Reading an antibody interface on PatD, swap by swap

A phenylalanine, with a proline beside it, sits in a helix near the start of PatD, a cyanobacterial heterocyst frequency control protein. It belongs to a mostly helical site that also offers charged side chains to our binder, an antibody Fv.

Target sequence: MLPKSHFPLLSDWLNLLVEFQKIFTSNSDDIDQIFSQWRKIQNYLQTEIMTFEENNIDISAFPQWQSWQRETHRYWKLINTELLFWKSSVSPSTKQKRKESVLQHLQGMIQLTIKNQ

Starting design: VH: EVQLQESGPSLVKPSQTLSLTCSVTGDSVTSGYWSWIRKFPGNKLEYMGYISSGGITNYHPSLKSRISITRDTSKNQYYLQLNSVTTEDTATYYCARGYGDYWGQGTSVTVSS VL: DIVLTQSPATLSVTPGDSVSLSCRASQSAKSGIHWYQQKSHESPRLLIKYADELISGIPSRFSGSGSGTDFTLSINSVETEDFGMYFCQQLFKSPFTFGGGTKLEIK

Here is the predicted structure of the unmutated complex.
């Protein structure tokens, strides 16, 4: 469990992920909207999550924060790769399979965030 | 010692854009989170949104289509723009460090024709 | 959205009384409640962060308690400078909403 001083960060992260899930699930095929939201997620991860601010973390909770950072970043990398494969897919059946894989791993990242709230 | 000071017009006409400036001393606008909060007549507070250390913005859903929070790191200032205002946007506007750790003095804004 | 309901709306007391102000959340905010004081013609001042953490420089007569949905701000022996508005804010789930406030006034 993460320290309570991270409640707002986790809430904002969760909202970004859920908004992407809605956009991607709606199947509007608006590639620009999908990747615009994914870039927001990438930027937030890089600037707000992966940066360490020692003054804002209880020392006893630091290992849990680092573990969560690493696991969240691992999910992001996996989903990013799958999203690029989805974008480049030509076959409708392959594209649907890759969309389902993205959504499955995205749900995993959402649950990871919820569990640490 | 961190100090925040709001500045901008006290009167704005309906349909126009409200533009406010927060001048920050004693800390950098690139360090931590910087918020806009408003207080309506009748003592109702609303958290409007923030700009983060990395420049990421997050806005209250009811304002998302009309609000913009930006910054100028060379001036150590950050800004609120609220488009298409109505009389319901009449409030005292505060800038704040974090989510409310320190507040500016507030600036009263009336939206009236 | 998490709705915060503060009660009572107005609390009339004599200096020296001890009081408790209530903040109730429509769903769990865990410990993510901040408390603010706003005196007439002043800006809000943070008193308590994360339900029970007293801010440096705030008098020790102020304390906070609670978790989940029920939160309390306590003032032990109210002083004349304590009269004004008190607000709670939740920081657990965006949007980070405020309560409607409790006015602490002299009897």
């Amino acid at each position: 469990m993460l320290p309570k001083s991270h409640f707002p960060l986790l809430s904002d992260w969760l909202n970004l992920l859920v908004e992407f899930q809605k956009i991607f699930t709606s199947n509007s095929d608006d590639i620009d909207q999908i990747f615009s939201q994914w870039r927001k997620i990438q930027n937030y991860l890089q600037t707000e999550i992966m940066t360490f601010e020692e003054n804002n973390i209880d020392i006893s909770a630091f290992p849990q924060w680092q573990s969560w950072q690493r696991e969240t970043h691992r999910y992001w990398k996996l989903i990013n790769t799958e999203l690029l494969f989805w974008k480049s897919s030509v076959s409708p059946s392959t594209k649907q399979k890759r969309k389902e894989s993205v959504l499955q791993h995205l749900q995993g990242m959402i649950q990871l965030t919820i569990k640490n709230q | 010692e961190v100090q925040l000071q709001e500045s901008g017009p006290s009167l704005v006409k309906p349909s126009q854009t409200l533009s406010l400036t927060c001048s920050v001393t004693g800390d950098s606008v690139t360090s931590g989170y910087w918020s806009w909060i408003r207080k309506f007549p009748g003592n109702k507070l609303e958290y409007m949104g923030y700009i983060s250390s990395g420049g990421i913005t997050n806005y209250h859903p009811s304002l998302k289509s009309r609000i913009s929070i930006t910054r100028d790191t060379s001036k150590n200032q950050y800004y609120l723009q609220l488009n298409s205002v109505t009389t319901e946007d009449t409030a005292t506007y505060y800038c704040a460090r974090g989510y409310g750790d320190y507040w500016g003095q507030g600036t009263s804004v009336t939206v009236s024709s | 959205d998490i709705v915060l309901t503060q009660s009572p709306a107005t609390l009339s007391v004599t200096p020296g009384d001890s009081v408790s102000l209530s903040c109730r959340a429509s769903q769990s905010a865990k410990s993510g409640i901040h408390w603010y004081q706003q005196k007439s013609h002043e800006s809000p001042r943070l008193l308590i962060k994360y339900a029970d953490e007293l801010i440096s420089g705030i008098p020790s007569r102020f304390s906070g308690s609670g978790s989940g949905t029920d939160f309390t701000l306590s003032i032990n022996s109210v002083e004349t400078e304590d009269f004004g508005m008190y607000f709670c804010q939740q920081l657990f789930k965006s949007p980070f909403t405020f309560g409607g406030g409790t006015k602490l006034e002299i009897k």

Residues are numbered sequentially along each chain. Every structure and outcome here comes from prediction, and none has been measured.

At the start, which is our first lead, the light chain covers target K4, F7, P8 and S11, while the heavy chain reaches target D12, Y44 and E48.

Problem: Light-chain K30 rests against target F7 and Q117 and hydrogen-bonds to the Q117 backbone, while light-chain G32 grazes F7. What follows from K to W at position 30 with G to W at position 32?

Solution: Predicted binding is far weaker, and the variant has no reliable placement. Two bulky rings may crowd this spot, though either swap could be responsible.

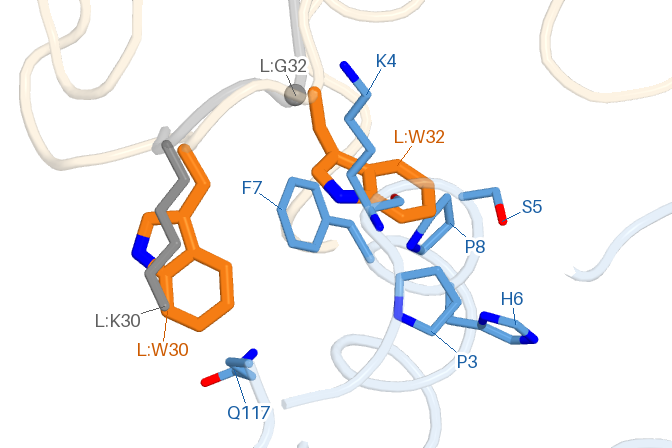
Light-chain W30 and W32, laid onto the lead's pose near target F7 and Q117, with old side chains gray, new ones orange and target residues blue. Each close-up shows one of several predicted models, with close polar atoms joined by dashes; a bond that most other predictions lack is treated as absent in the text.

Problem: Heavy-chain I56 touches target N43 and Y44. Light-chain Y50 touches target K4 and S5, with a backbone hydrogen bond to K4. How does I to F at position 56 fare alongside Y to W at position 50?

Solution: The modelled interface improves, and this variant becomes the current lead. F56 lies against target L16 and Y44, and W50 spans K4, S5, F7 and P8. Larger rings plausibly cover more nonpolar surface, offsetting lost backbone hydrogen bonds from light-chain position 50 and heavy-chain G54. The swaps share the credit.

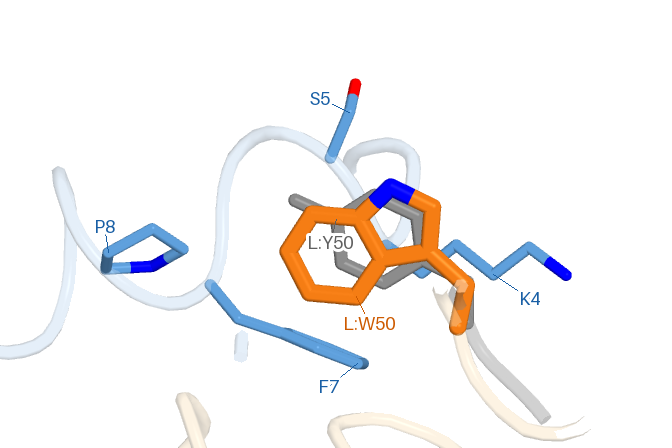
Light-chain Y to W at position 50, beside target K4, S5, F7 and P8.

Problem: Light-chain W50 now covers that patch, and light-chain K93 skims target S11. What about W to S at position 50 with K to Y at position 93?

Solution: The variant is far inferior by the score, with no dependable binding geometry. Losing the broad ring is a likely cause, although Y93 may contribute.

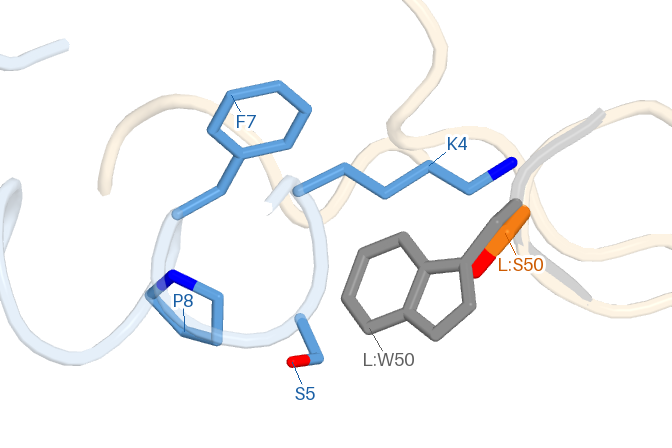
Light-chain W to S at position 50, laid onto the lead's pose near target F7 and P8.

Problem: Light-chain L91 only brushes target F7 and P8. What does L to F at position 91 do?

Solution: Predicted affinity is much lower. F91 meets P8, but heavy-chain Y99 loses P8 and heavy-chain Y33 loses its hydrogen bond to target E48. The ring may disturb how both chains sit, despite new contacts elsewhere.

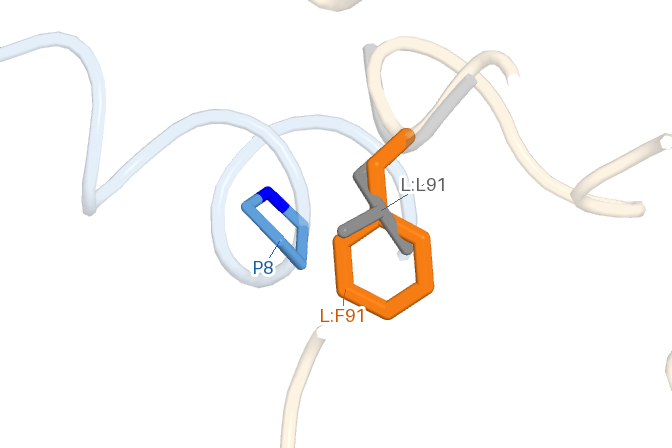
Light-chain L to F at position 91, beside target P8.

Problem: Heavy-chain G54 lightly touches target T47 and E48. How does G to E at position 54 combine with L to P at light-chain position 91, near target F7 and P8?

Solution: The pair is expected to hurt badly, and the model cannot settle on a complex. Glutamate could repel E48 and proline could distort its loop, but the effects cannot be separated.

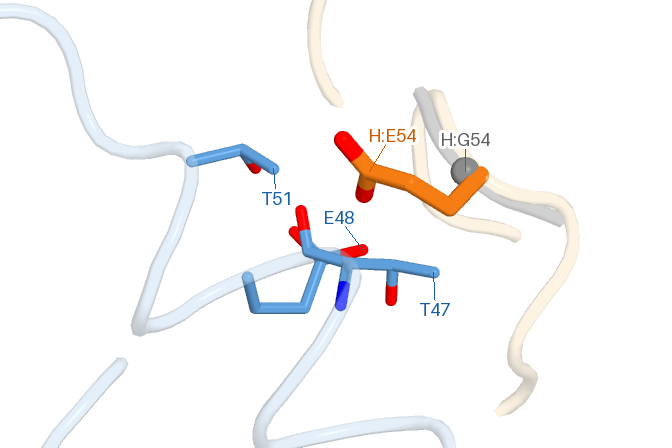
Heavy-chain G to E at position 54, laid onto the lead's pose near target T47 and E48.

Problem: Light-chain E53 forms a salt bridge with target K4. What comes of E to D at position 53?

Solution: Predicted binding is about the same, so the current lead stays. D53 keeps the bridge, suggesting that either acid can reach the flexible lysine.

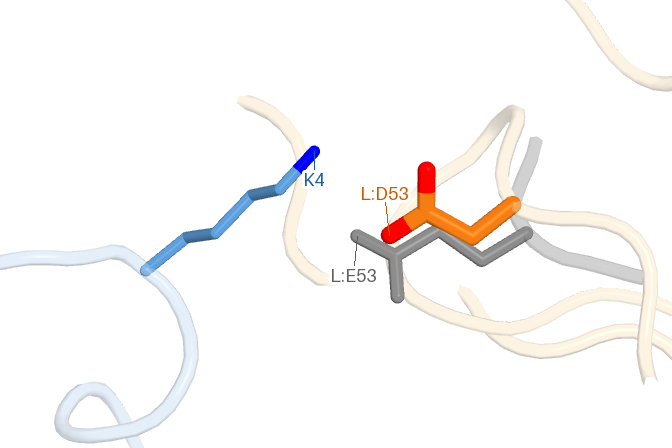
Light-chain E to D at position 53, beside target K4.

Problem: Return to light-chain L91, at the edge of target F7 and P8. How does L to I at position 91 compare?

Solution: The modelled interface deteriorates. I91 contacts P8, but light-chain W50 no longer does, and heavy-chain Y33 loses its bond to target E48. Even rearranging the same atoms seems to unsettle the fit.

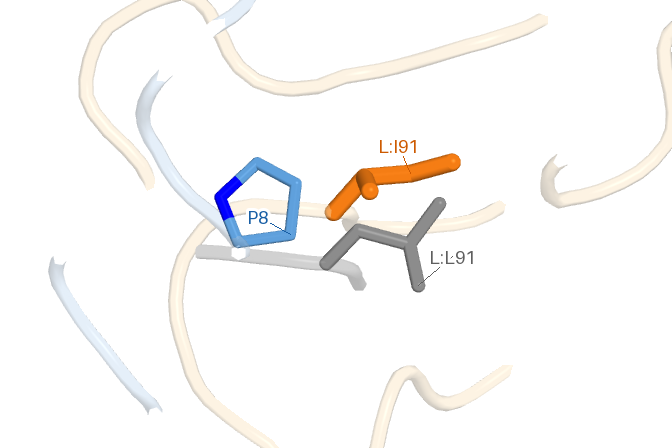
Light-chain L to I at position 91, beside target P8.

Problem: Light-chain G32 has only a faint contact with target F7. What happens with G to R at position 32?

Solution: Predicted affinity is far lower, and no trustworthy pose emerges. Together with the earlier tryptophan variant, this suggests little room for a large side chain here.

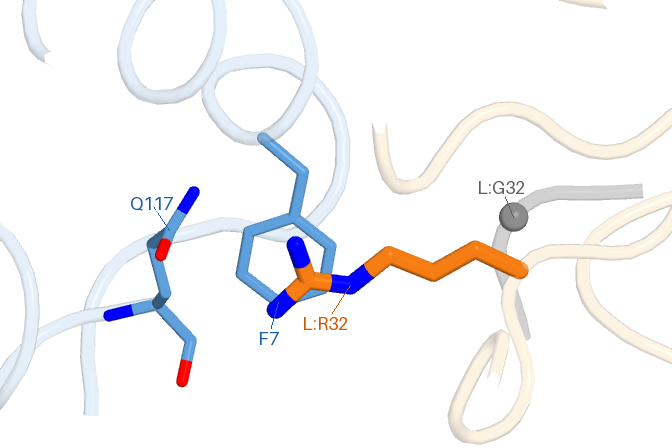
Light-chain G to R at position 32, near target F7 and Q117.

Problem: Heavy-chain G54 borders target T47 and E48, and the backbone of light-chain S94 hydrogen-bonds to target S11. What of G to S at position 54 with S to D at position 94?

Solution: The variant is greatly inferior by the score. Its placement is too uncertain for contacts to show which swap matters.

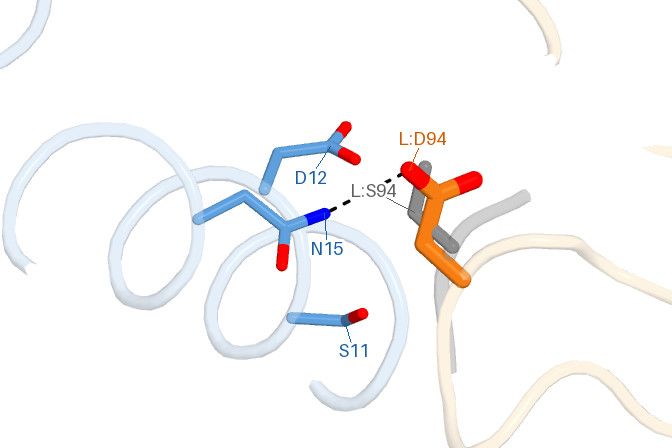
Light-chain S to D at position 94, near target S11, D12 and N15.

Problem: Heavy-chain F56 lies on target L16 and Y44, and light-chain F96 on target P8 and S11. How do F to W at position 56 and F to D at position 96 perform together?

Solution: Predicted binding is much weaker, without a convincing docked arrangement. Aspartate is probably a poor partner for the nonpolar proline ring, and tryptophan may also be oversized.

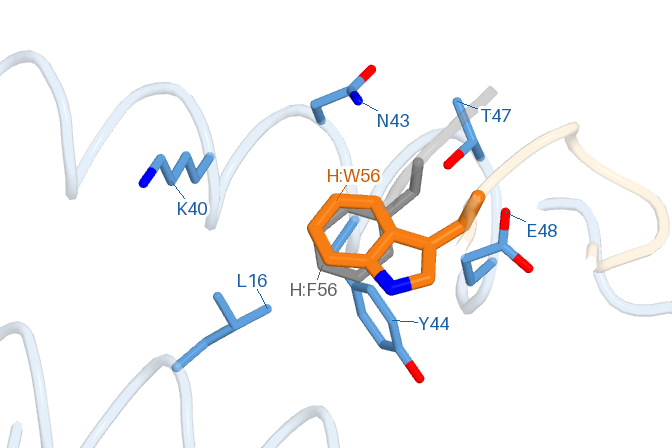
Heavy-chain F to W at position 56, near target L16, Y44 and E48.

Problem: What does L to S at light-chain position 91 do, given leucine's marginal contact with target F7 and P8?

Solution: It is expected to hurt. S91 still brushes both, but light-chain W50 and heavy-chain Y99 lose P8. Heavy-chain Y33 trades its bond to target E48 for contact with P8, while heavy-chain S53 and G54 gain bonds to E48. Since larger, similar and smaller replacements all fall short, leucine probably positions its neighbours.

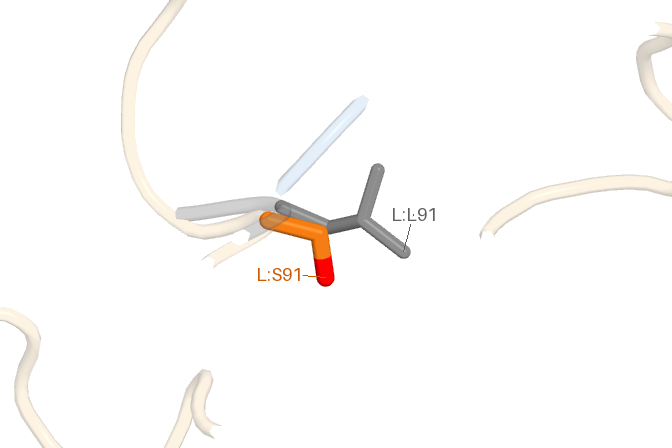
Light-chain L to S at position 91.

Problem: Heavy-chain G54 skims target T47 and E48, and heavy-chain N58 hydrogen-bonds to target D12. Consider G to A at position 54 with N to Y at position 58: what results?

Solution: Predicted affinity is lower. A54 presses against T47, while Y58 gives up the bond and hardly reaches D12. Light-chain S94 gains bonds to target S11 and N15, so the contacts leave the cause unclear.

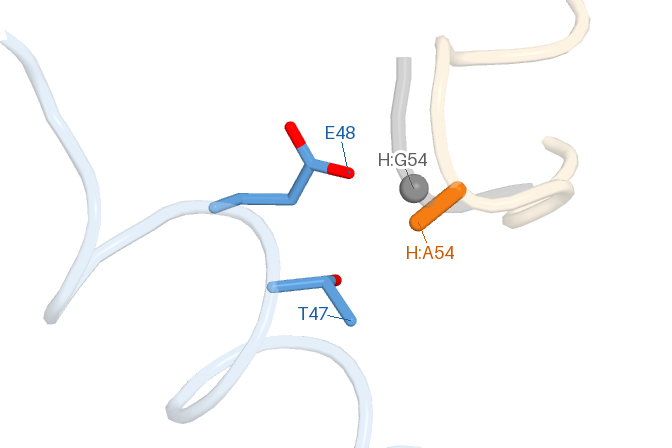
Heavy-chain G to A at position 54, beside target T47 and E48.

Problem: Heavy-chain Y50 leans on target D12 and hydrogen-bonds to it. What is the effect of Y to R at position 50?

Solution: The modelled interface deteriorates. R50 makes a salt bridge with D12 and bonds to the target P8 backbone, but heavy-chain Y33 loses its bond to target E48. Charge pairing apparently cannot replace the ring's fit.

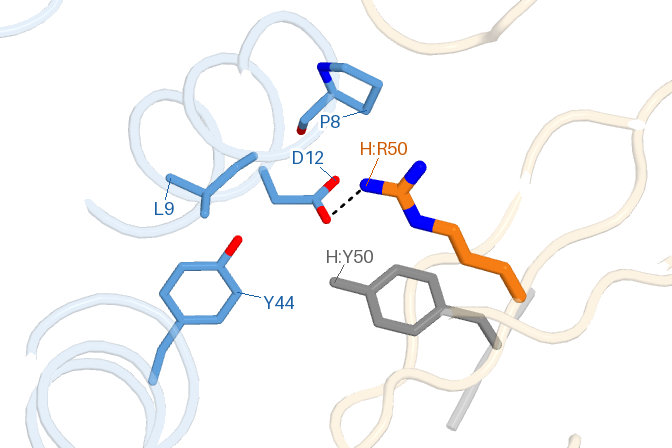
Heavy-chain Y to R at position 50, near target P8, D12 and Y44.

Problem: Light-chain W50 spans target K4, S5, F7 and P8. Where does W to Q at position 50 lead?

Solution: Predicted binding is far weaker. Q50 touches and hydrogen-bonds to K4 but leaves the others uncovered. This isolated swap suggests that broad aromatic coverage outweighs extra polar bonds here.

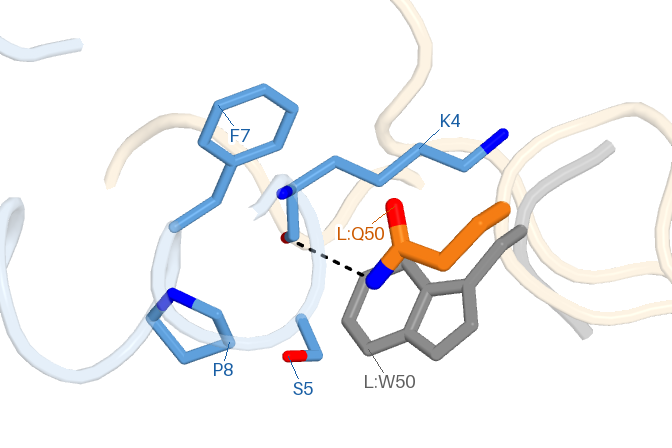
Light-chain W to Q at position 50, near target K4, S5, F7 and P8.

Problem: Take again heavy-chain F56, on target L16 and Y44, and light-chain F96, on target P8 and S11. How about F to Q at position 56 with F to R at position 96?

Solution: The variant is far inferior by the score and cannot be placed with confidence. Both swaps replace rings with polar groups against largely nonpolar surface, and either might explain it.

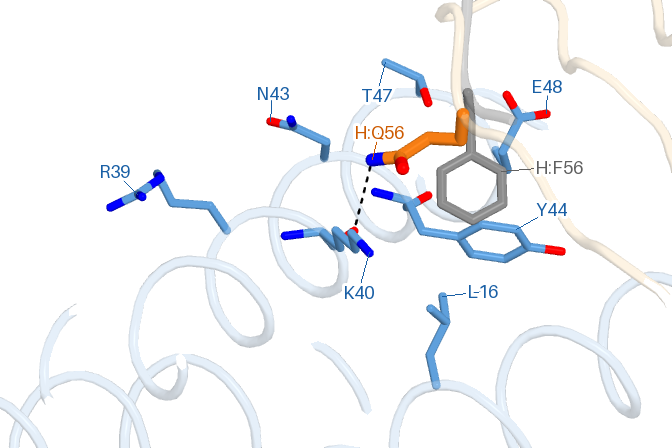
Heavy-chain F to Q at position 56, near target L16 and Y44.

Problem: Light-chain S94 bonds through its backbone to target S11. What does S to D at position 94 do alone?

Solution: Predicted affinity is higher, making this the current lead. D94 keeps the backbone bond and nestles against target D12 despite their like charges, while heavy-chain N58 loses its bond to D12. These contacts do not readily explain the gain. The result does implicate heavy-chain G to S at position 54 in the earlier pairing's decline.

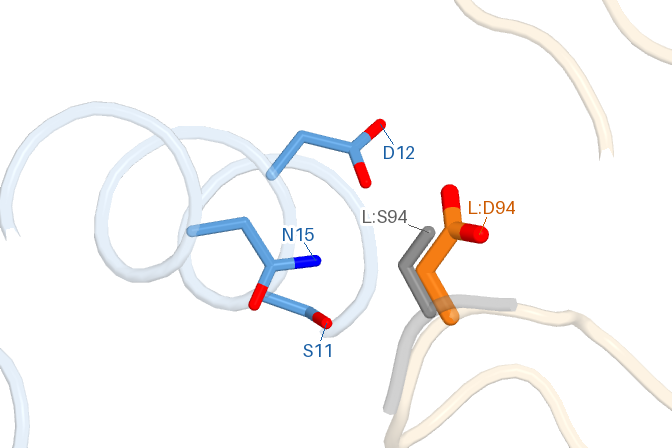
Light-chain S to D at position 94, near target S11, D12 and N15.

Problem: In the current lead, heavy-chain S53 has no consistent target contact, and heavy-chain N58 just grazes target D12. What follows from S to R at position 53 with N to T at position 58?

Solution: The modelled interface improves, and both swaps are kept. R53 lies along target E48, forming a salt bridge and bonding to its backbone, while T58 stays marginal. Arginine is the likelier contributor, though it is not tested alone.

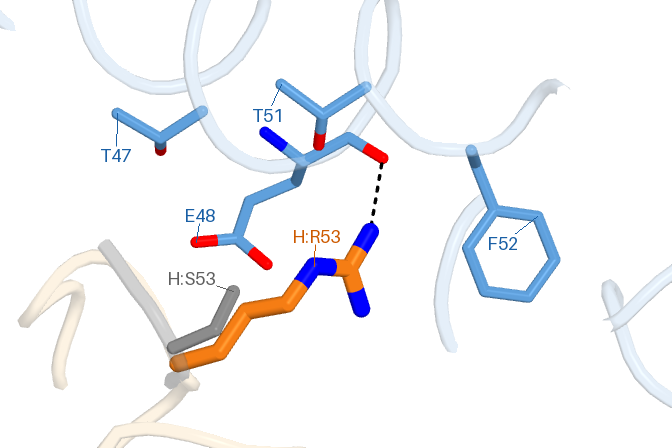
Heavy-chain S to R at position 53, near target T47, E48, T51 and F52.

This variant is the best overall, with a confidently modelled interface and much stronger predicted binding than the start. It carries heavy-chain R53, F56 and T58 and light-chain W50 and D94.

Final design: VH: EVQLQESGPSLVKPSQTLSLTCSVTGDSVTSGYWSWIRKFPGNKLEYMGYISRGGFTTYHPSLKSRISITRDTSKNQYYLQLNSVTTEDTATYYCARGYGDYWGQGTSVTVSS VL: DIVLTQSPATLSVTPGDSVSLSCRASQSAKSGIHWYQQKSHESPRLLIKWADELISGIPSRFSGSGSGTDFTLSINSVETEDFGMYFCQQLFKDPFTFGGGTKLEIK

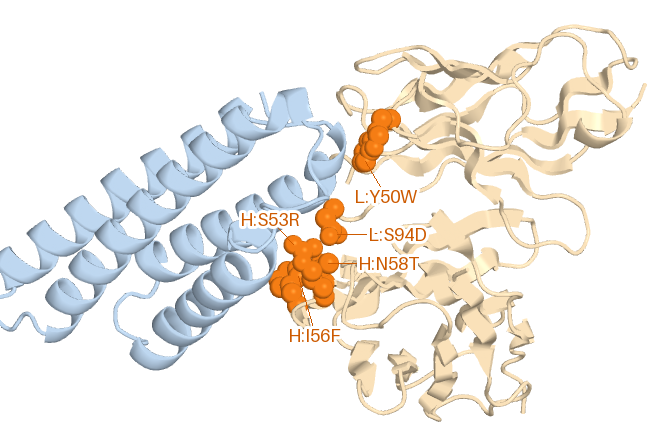
The final complex, with the target pale blue, the binder pale orange and changed side chains as orange spheres.

So what does PatD want? The predictions favor aromatic cover around target F7 and P8, from light-chain W50, F92 and F96 and heavy-chain Y99, and over target L16 and Y44, from heavy-chain F56. Target E48 suits hydrogen-bond donors and a positive charge, supplied by heavy-chain Y33, S52, R53 and the G54 backbone. Target K4 pairs with an acid, light-chain D52, and target Q117 with light-chain K30. Near target D12, tyrosine is favored over arginine at heavy-chain position 50, and aspartate over serine at light-chain position 94.

The predictions disfavor polar replacements for light-chain W50, bulk at light-chain G32, and every tested change to light-chain L91 or heavy-chain G54, although the G54 evidence comes from paired swaps. Those last three residues contribute little side-chain contact, yet appear to let the rest of the interface fit.